# Substitutions in a minibinder against a HIRAN domain-containing protein

Target, a HIRAN domain-containing protein from Gammaproteobacteria (possibly one domain of it): MAEYCRDCSILYLGPDSAKYAGGLCKPGETTEMLCEGCGGFVRVDHRGEIVRIGMTIRAIVAGTGFEGREQYIRRFAKAGMPVILRREPDNKLDGNAIAVDMLVKRWYALFKEVPVQIGYIKKQRAASMSKRIDSGGNILSARVESMHMERNHPRVSLIIETDW

Starting minibinder, 87 residues: DGLRMRVEGDELIVRMEEESERAENILLDLIVLLNGEYPGRYSIAVEDGVLRVRPRSEKYRREFERLVPAIRRMLRRYRREIRAALQ

Predicted complex (target, then binder):
């Protein structure tokens, strides 16, 4: 049978169908379901209402030495610095790609902030995160947690807060 | 003032002639500019104080030809600002 969370049941099947969205777990519990309306995995309570538990994710940034990235990562990136996660579903090499940008001020050129890519979320983590993002999950914050300057490549670790 | 720029064929070469914090900052600004304003258009290599920039395909060649003199003007502006700060 097709499964819908409570909101999608109402949207696609009408208000009277809300009664069909419950019963996937006991009261006080939550469970994952594949909602055909949302198009992906969501967590729901016993009534079929979407629950945003929140999750802290740690991830490593790959490709930090590509195209001179190491030069501006070394100068500007530091623990606590916010980064921007940018989904690239059209990436030809990996449909799960999640780019990582930081904002830097250009010296001598009006000190405007510009985004520059520092790399990608490493493939294994990106695969799981992309599914959640594509299902409507939100990144609440992402920041540099730690950095190690290796000879060839900065090792940049992120701490990411999500609503899933 | 420690940076020397030349074009060889379809490659822009910027060399740090003398190690200095100012030359390093200028080279860094160029890397940031290219990655931020022209993403995916130029191949960028940095090694031993030498920046090498090349268009990734022929369709960026006209942009590259315009970009070279713009970078040269930017380097001259930095030189003037440094000289003024030393007075």
């Amino acid at each position: 049978m097709a499964e819908y969370c409570r909101d999608c049941s109402i949207l696609y099947l009408g208000p009277d169908s809300a009664k069909y969205a419950g019963g996937l777990c006991k009261p006080g519990e939550t469970t994952e379901m594949l909602c055909e309306g949302c198009g992906g995995f969501v967590r729901v309570d016993h009534r079929g209402e979407i629950v945003r538990i929140g999750m802290t994710i740690r991830a490593i940034v790959a490709g930090t030495g590509f195209e001179g990235r190491e030069q501006y990562i070394r100068r500007f990136a530091k623990a606590g610095m916010p980064v921007i996660l940018r989904r690239e579903p059209d990436n030809k090499l990996d449909g799960n790609a999640i780019a990582v940008d930081m904002l830097v001020k250009r010296w001598y050129a009006l000190f405007k902030e510009v985004p520059v890519q520092i790399g990608y979320i490493k493939k294994q983590r990106a695969a799981s995160m992309s599914k959640r993002i594509d299902s409507g999950g939100n990144i609440l914050s992402a920041r540099v947690e730690s950095m190690h300057m290796e000879r060839n490549h900065p090792r940049v670790s992120l701490i990411i807060e999500t609503d899933w | 003032d420690g940076l020397r720029m030349r074009v060889e064929g379809d490659e822009l070469i910027v060399r740090m002639e003398e190690e200095s914090e100012r030359a390093e900052n200028i080279l860094l600004d160029l890397i940031v500019l290219l990655n931020g304003e022209y993403p995916g258009r130029y191949s960028i290599a940095v090694e031993d104080g030498v920046l090498r920039v090349r268009p990734r395909s022929e369709k960026y060649r006209r942009e590259f030809e315009r970009l070279v003199p713009a970078i040269r003007r930017m380097l001259r502006r930095y030189r003037r600002e440094i000289r003024a700060a030393l007075q």

The target site includes a helix (Q71, Y72, R75, F76) and loops around E67 and R106. The binder's first helix rests against it through L28, I31 and V32, with hydrogen bonds from N25 and N35. Binder I44, V46 and R56 meet the side formed by target E67 and Q71. Below, residues belong to the binder unless marked as the target's.

All structures are models, and all binding effects are predicted from them rather than measured.

## Trial 1: L28I

L28, in the first helix, touches target Q71, Y72, R75 and F76. Our model suggests that L28I enhances recognition of the target, and it is carried forward. I28 keeps these contacts except target Q71. Branching closer to the backbone may fit the aromatic patch better.

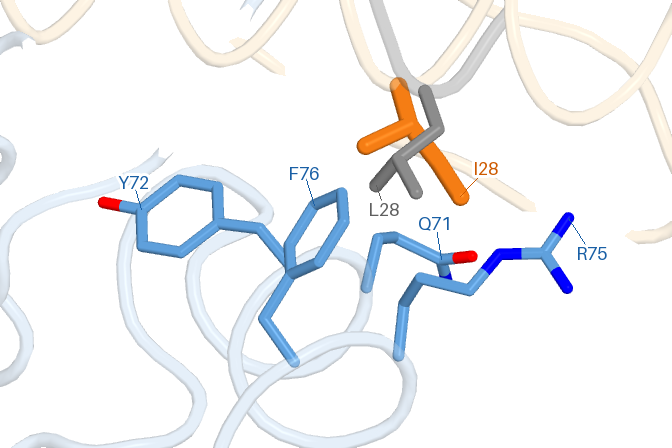
L28I with target Q71, Y72, R75 and F76, showing the old side chain in gray, the new one in orange and target residues in blue. Only one of the repeated predictions is pictured each time, with dashes for its possible hydrogen bonds; a bond that most other predictions lack is treated as absent in the text.

## Trial 2: D29A and E37V

In the first helix, D29 touches target R106 and hydrogen-bonds to target W107, while E37 grazes target Y108. Modeling suggests that the pair greatly loosens binding versus the best design so far, so it is dropped. The variant cannot be placed reliably. Losing D29's hydrogen bond is a plausible cause, though neither substitution is isolated.

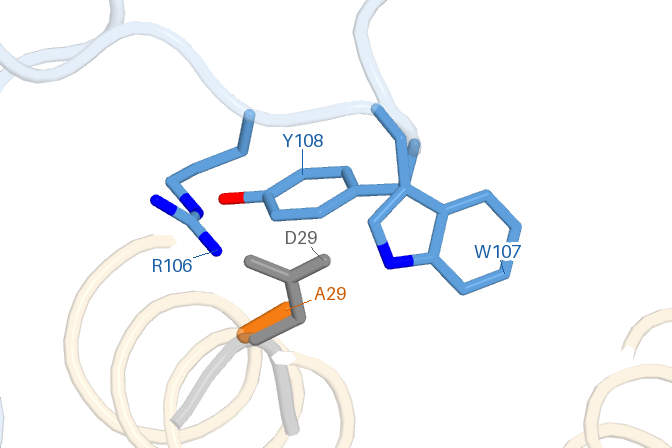
D29A laid onto the earlier design's pose, with target R106, W107 and Y108.

## Trial 3: Y78L

Y78, in the second helix, lies against target W107. Once Y78L is introduced, predicted binding is about the same, and tyrosine stays. L78 still reaches target W107, suggesting that this contact needs no aromatic ring, while V32 loses target V116.

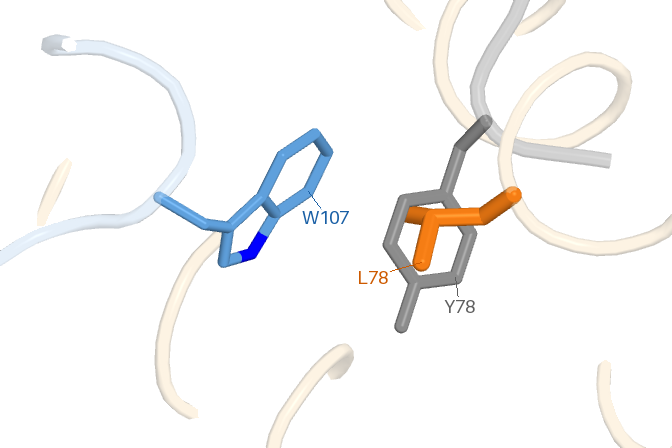
Y78L with target W107.

## Trial 4: E21D, I31M, L33V and E37I

Along the first helix, E21 forms a salt bridge with target R75, and I31 touches target G68, Q71 and Y72. L33 and, marginally, E37 meet target Y108. The prediction is sharply reduced binding, and the set is discarded. No dependable complex emerges. Shorter side chains at 21 and 33 may miss their partners, but the effects cannot be separated.

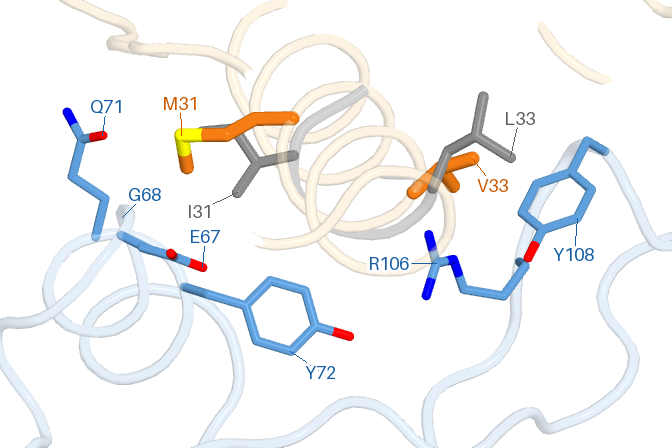
I31M and L33V with target E67, G68, Q71, Y72, R106 and Y108.

## Trial 5: D29I and V46S

D29 contacts target R106 and W107, and V46, in the third strand, contacts target Q71. Our model suggests that the pair severely hinders recognition, so neither is kept. The binder's position becomes uncertain. Isoleucine cannot replace aspartate's hydrogen bond and serine offers less packing surface, so either could contribute.

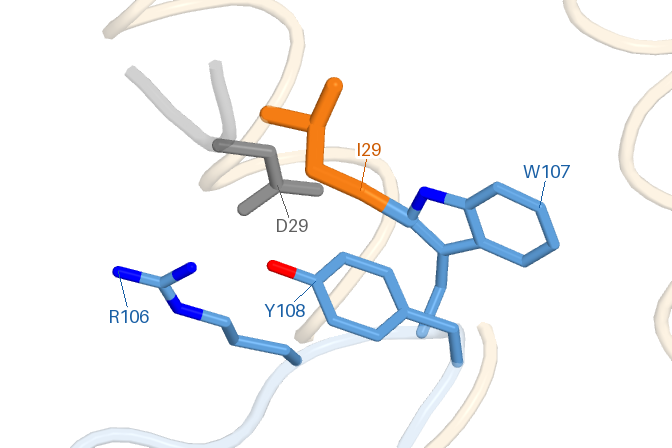
D29I with target R106, W107 and Y108.

## Trial 6: I28H

I28 sits against target Y72, R75 and F76. Modeling suggests that I28H binds far more loosely than the best design so far, and isoleucine stays. No trustworthy contacts remain to inspect. A polar ring probably suits this aromatic patch less well than leucine or isoleucine does.

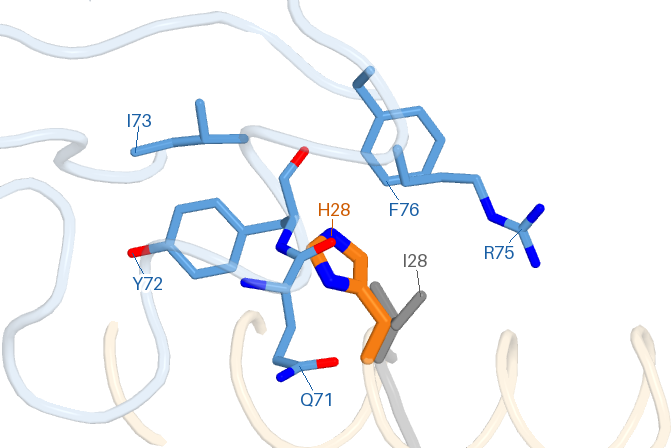
I28H laid onto the earlier design's pose, with target Q71, Y72, I73, R75 and F76.

## Trial 7: N25E and M74K

N25, in the first helix, hydrogen-bonds to target R75, and M74, in the second, touches target W107. With both substitutions, the design is predicted to bind more tightly, and both are carried forward.

E25 forms a salt bridge with target R75, and K74 meets target Y108. L33 moves from target Y108 to target R106, N35 gains a hydrogen bond to target Y72, and V32 loses target V116. The new charge pair is a plausible reason, but M74K may share the credit.

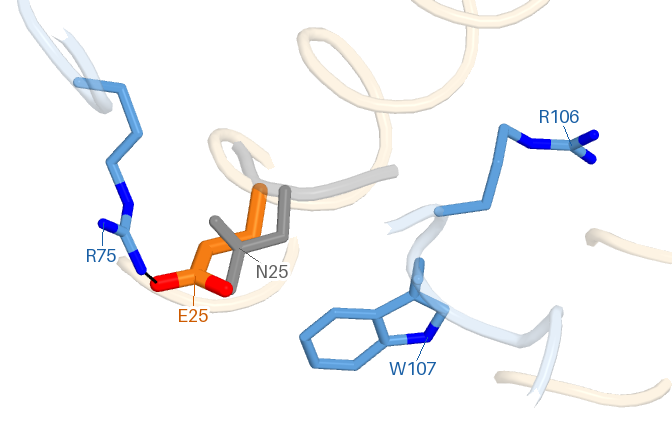
N25E with target R75, R106 and W107.

## Trial 8: R22Q and A70K

R22, in the first helix, touches target W107, while A70, in the second, has no consistent partner. The prediction is enhanced binding, and both substitutions are kept. Neither new residue holds a target contact, and N35 loses its hydrogen bond to target Y72. The contacts do not explain the gain.

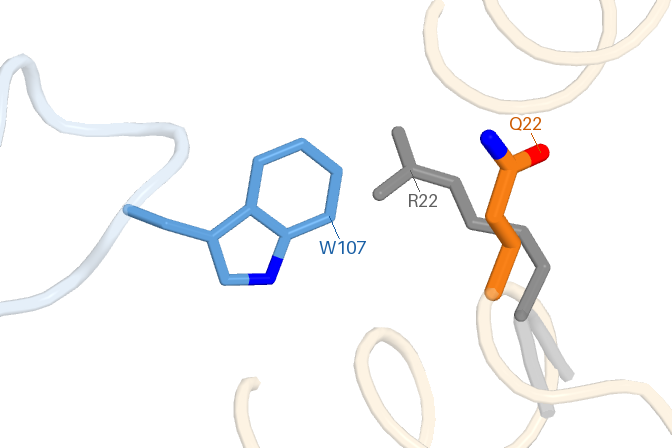
R22Q with target W107.

## Trial 9: I31R, E37W, V46T and Y78L

I31 touches target G68, Q71 and Y72, V46 touches target Q71, and Y78 touches target W107 and Y108. E37 has no lasting contact here. Our model suggests that the set strongly hinders recognition, and it is dropped. The binding geometry is unresolved. A long, charged arginine may fit poorly where I31 packs, although the other substitutions may matter too.

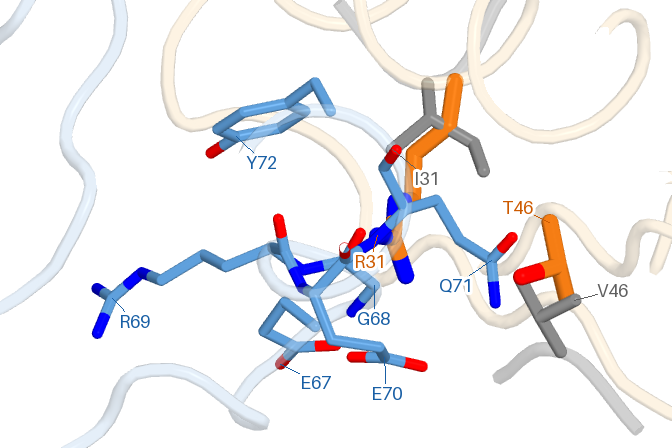
I31R and V46T laid onto the earlier design's pose, with target residues E67 through Y72.

## Trial 10: E25Q, I26A, D29W and V46H

E25 pairs with target R75, its neighbor I26 touches target W107, D29 touches target W107 and Y108, and V46 meets target Q71. Modeling suggests much looser binding than for the best design so far, which stands. No reliable arrangement is found. Removing acidic groups near the target's arginines may combine with disrupted packing.

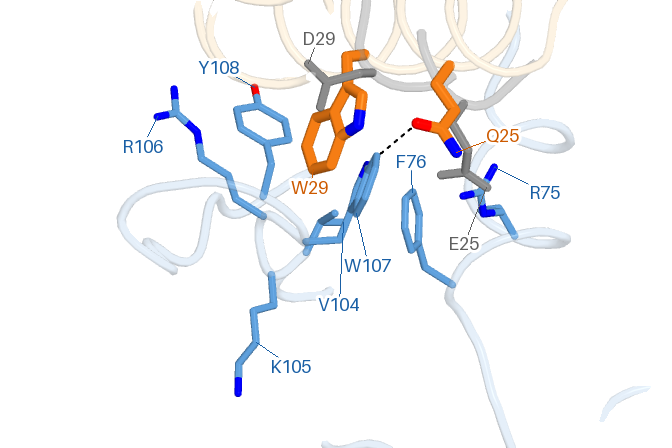
D29W and E25Q with target R75, F76 and V104 through Y108.

## Trial 11: E11R and A45S

E11 and A45, in the second and third strands, make no persistent target contact. Once they are replaced, predicted affinity is essentially unchanged, and the pair is not kept. Both positions stay off the interface, which may explain the result. N35 regains its hydrogen bond to target Y72, I82 reaches target Y108, and Y78 loses target W107.

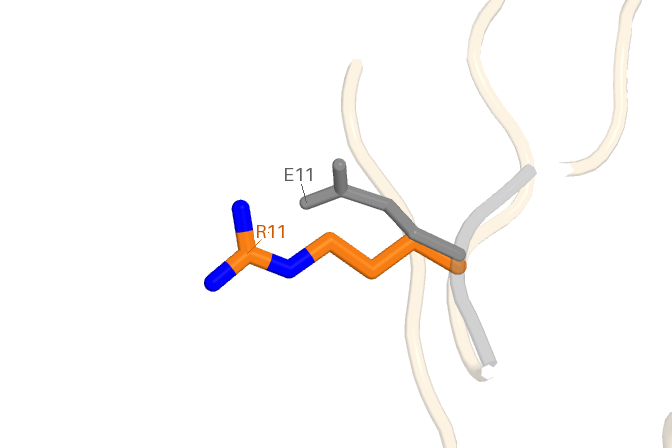
E11R, with no target residue close enough to draw.

## Trial 12: E11R, Y78L, E81A and R83I

Y78 lies against target W107 and Y108, while E11 and the second helix's E81 and R83 have no regular target partner. The prediction is enhanced binding, and all four substitutions are carried forward.

L78 keeps only target W107, and the other three stay out of contact. V32 gains target V116, and N35 hydrogen-bonds to target Y72. Earlier trials containing Y78L or E11R are neutral, so E81A, R83I or the combination may act indirectly, perhaps by adjusting how the helices sit.

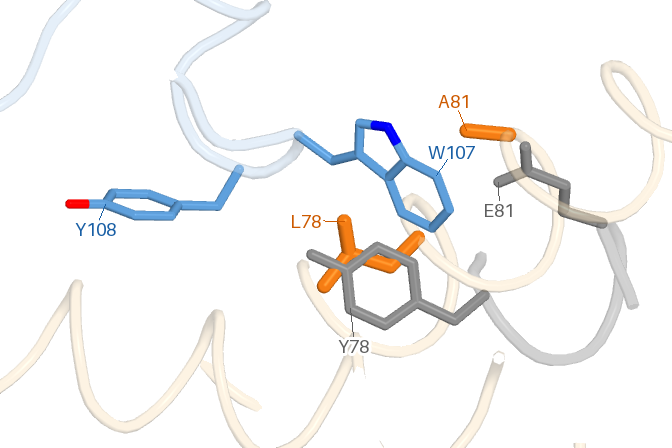
Y78L and E81A with target W107 and Y108.

## Trial 13: L33I

L33 rests on target Y108. Our model suggests that L33I hinders recognition, so leucine stays. I33 touches target R106 instead, and V32 trades target Y108 for target V114. N35 loses its hydrogen bond to target Y72, and L78 loses target W107. Branching near the backbone here seems to unsettle packing against the target's aromatic loop.

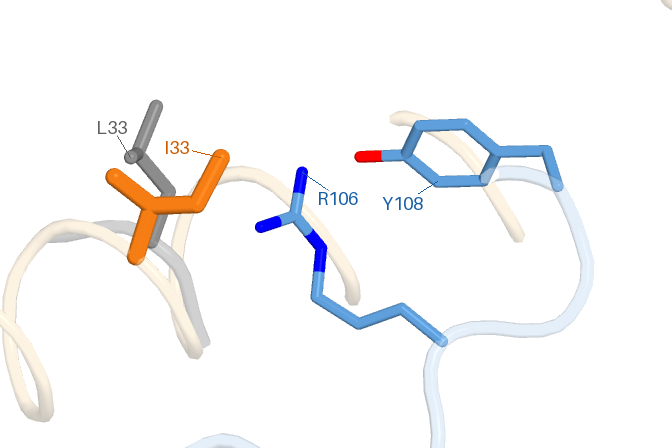
L33I with target R106 and Y108.

## Trial 14: D29E and N35Y

D29 forms a salt bridge with target R106 and touches target Y108. N35 hydrogen-bonds to target Y72 and the backbone of target E67. The modeled complex suggests far looser binding than for the best design so far, and the pair is dropped.

The binder shifts. E29 keeps the salt bridge and adds hydrogen bonds to target Y108, but Y35 loses asparagine's bonds and touches target V116. E25 loses its bonds to target R106, and I31 leaves target G68. Tyrosine's bulk may displace the helix, though the longer E29 could also contribute.

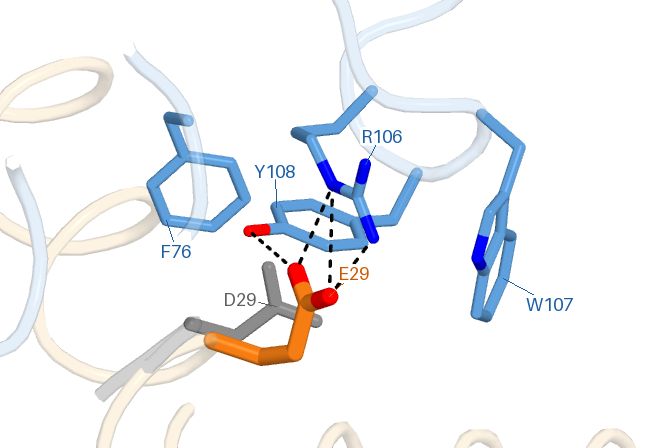
D29E with target F76, R106, W107 and Y108.

## Trial 15: L33F, S43T, R56M and I82V

L33 touches target Y108, and I82, in the second helix, touches target W107. Target E67 forms a salt bridge with loop residue R56 and brushes S43 in the third strand. With these substitutions, the design is predicted to bind far more weakly, and none is kept.

F33 loses regular contact, M56 and T43 only graze target E67, and V82 retains target W107. N35 also loses its hydrogen bond to target Y72. The missing salt bridge and lost packing at 33 are likely contributors.

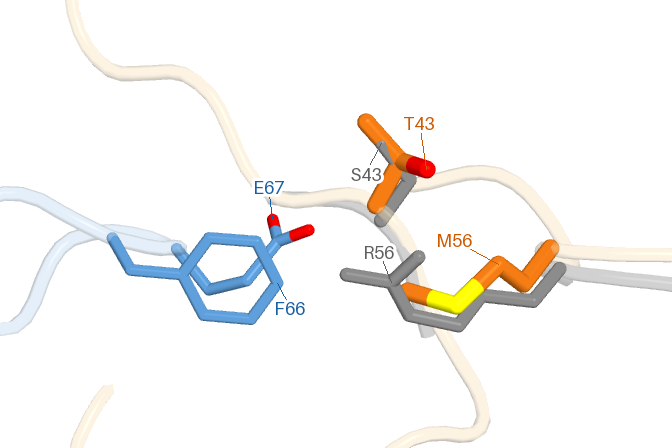
R56M and S43T with target F66 and E67.

## The resulting design

The best design overall comes from trial 12 and carries E11R, R22Q, N25E, L28I, A70K, M74K, Y78L, E81A and R83I. It is predicted to bind far better than the start, with a confidently modeled interface.

Final sequence: DGLRMRVEGDRLIVRMEEESEQAEEILIDLIVLLNGEYPGRYSIAVEDGVLRVRPRSEKYRREFERLVPKIRRKLRRLRRAIIAALQ

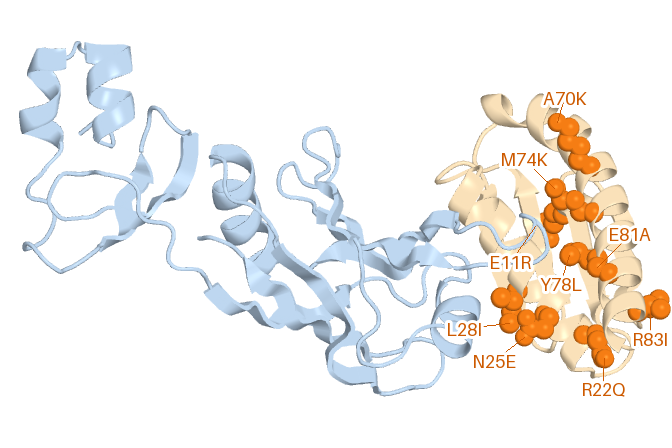
The whole final complex, with the target pale blue, the binder pale orange and side chains that differ from the start as orange spheres.

## What this target wants from a binder

The predictions favor an aliphatic core of I28, I31 and V32 around target Y72. Shape matters locally: isoleucine is preferred to leucine at 28, but leucine to isoleucine at 33, beside target Y108. Nonpolar L78 and I82 cover target W107.

Around that core, the favored design has acidic E25 facing target R75 and R106, D29 facing target R106, and basic R56 facing target E67. Small, polar N35 links target Y72 and the backbone of target E67. These preferences are less certain because they come from combined substitutions.

The predictions disfavor histidine at 28 and isoleucine at 33. They also disfavor every tested combination that replaces D29, I31, L33, N35, E37, V46 or R56, although those trials do not isolate a cause.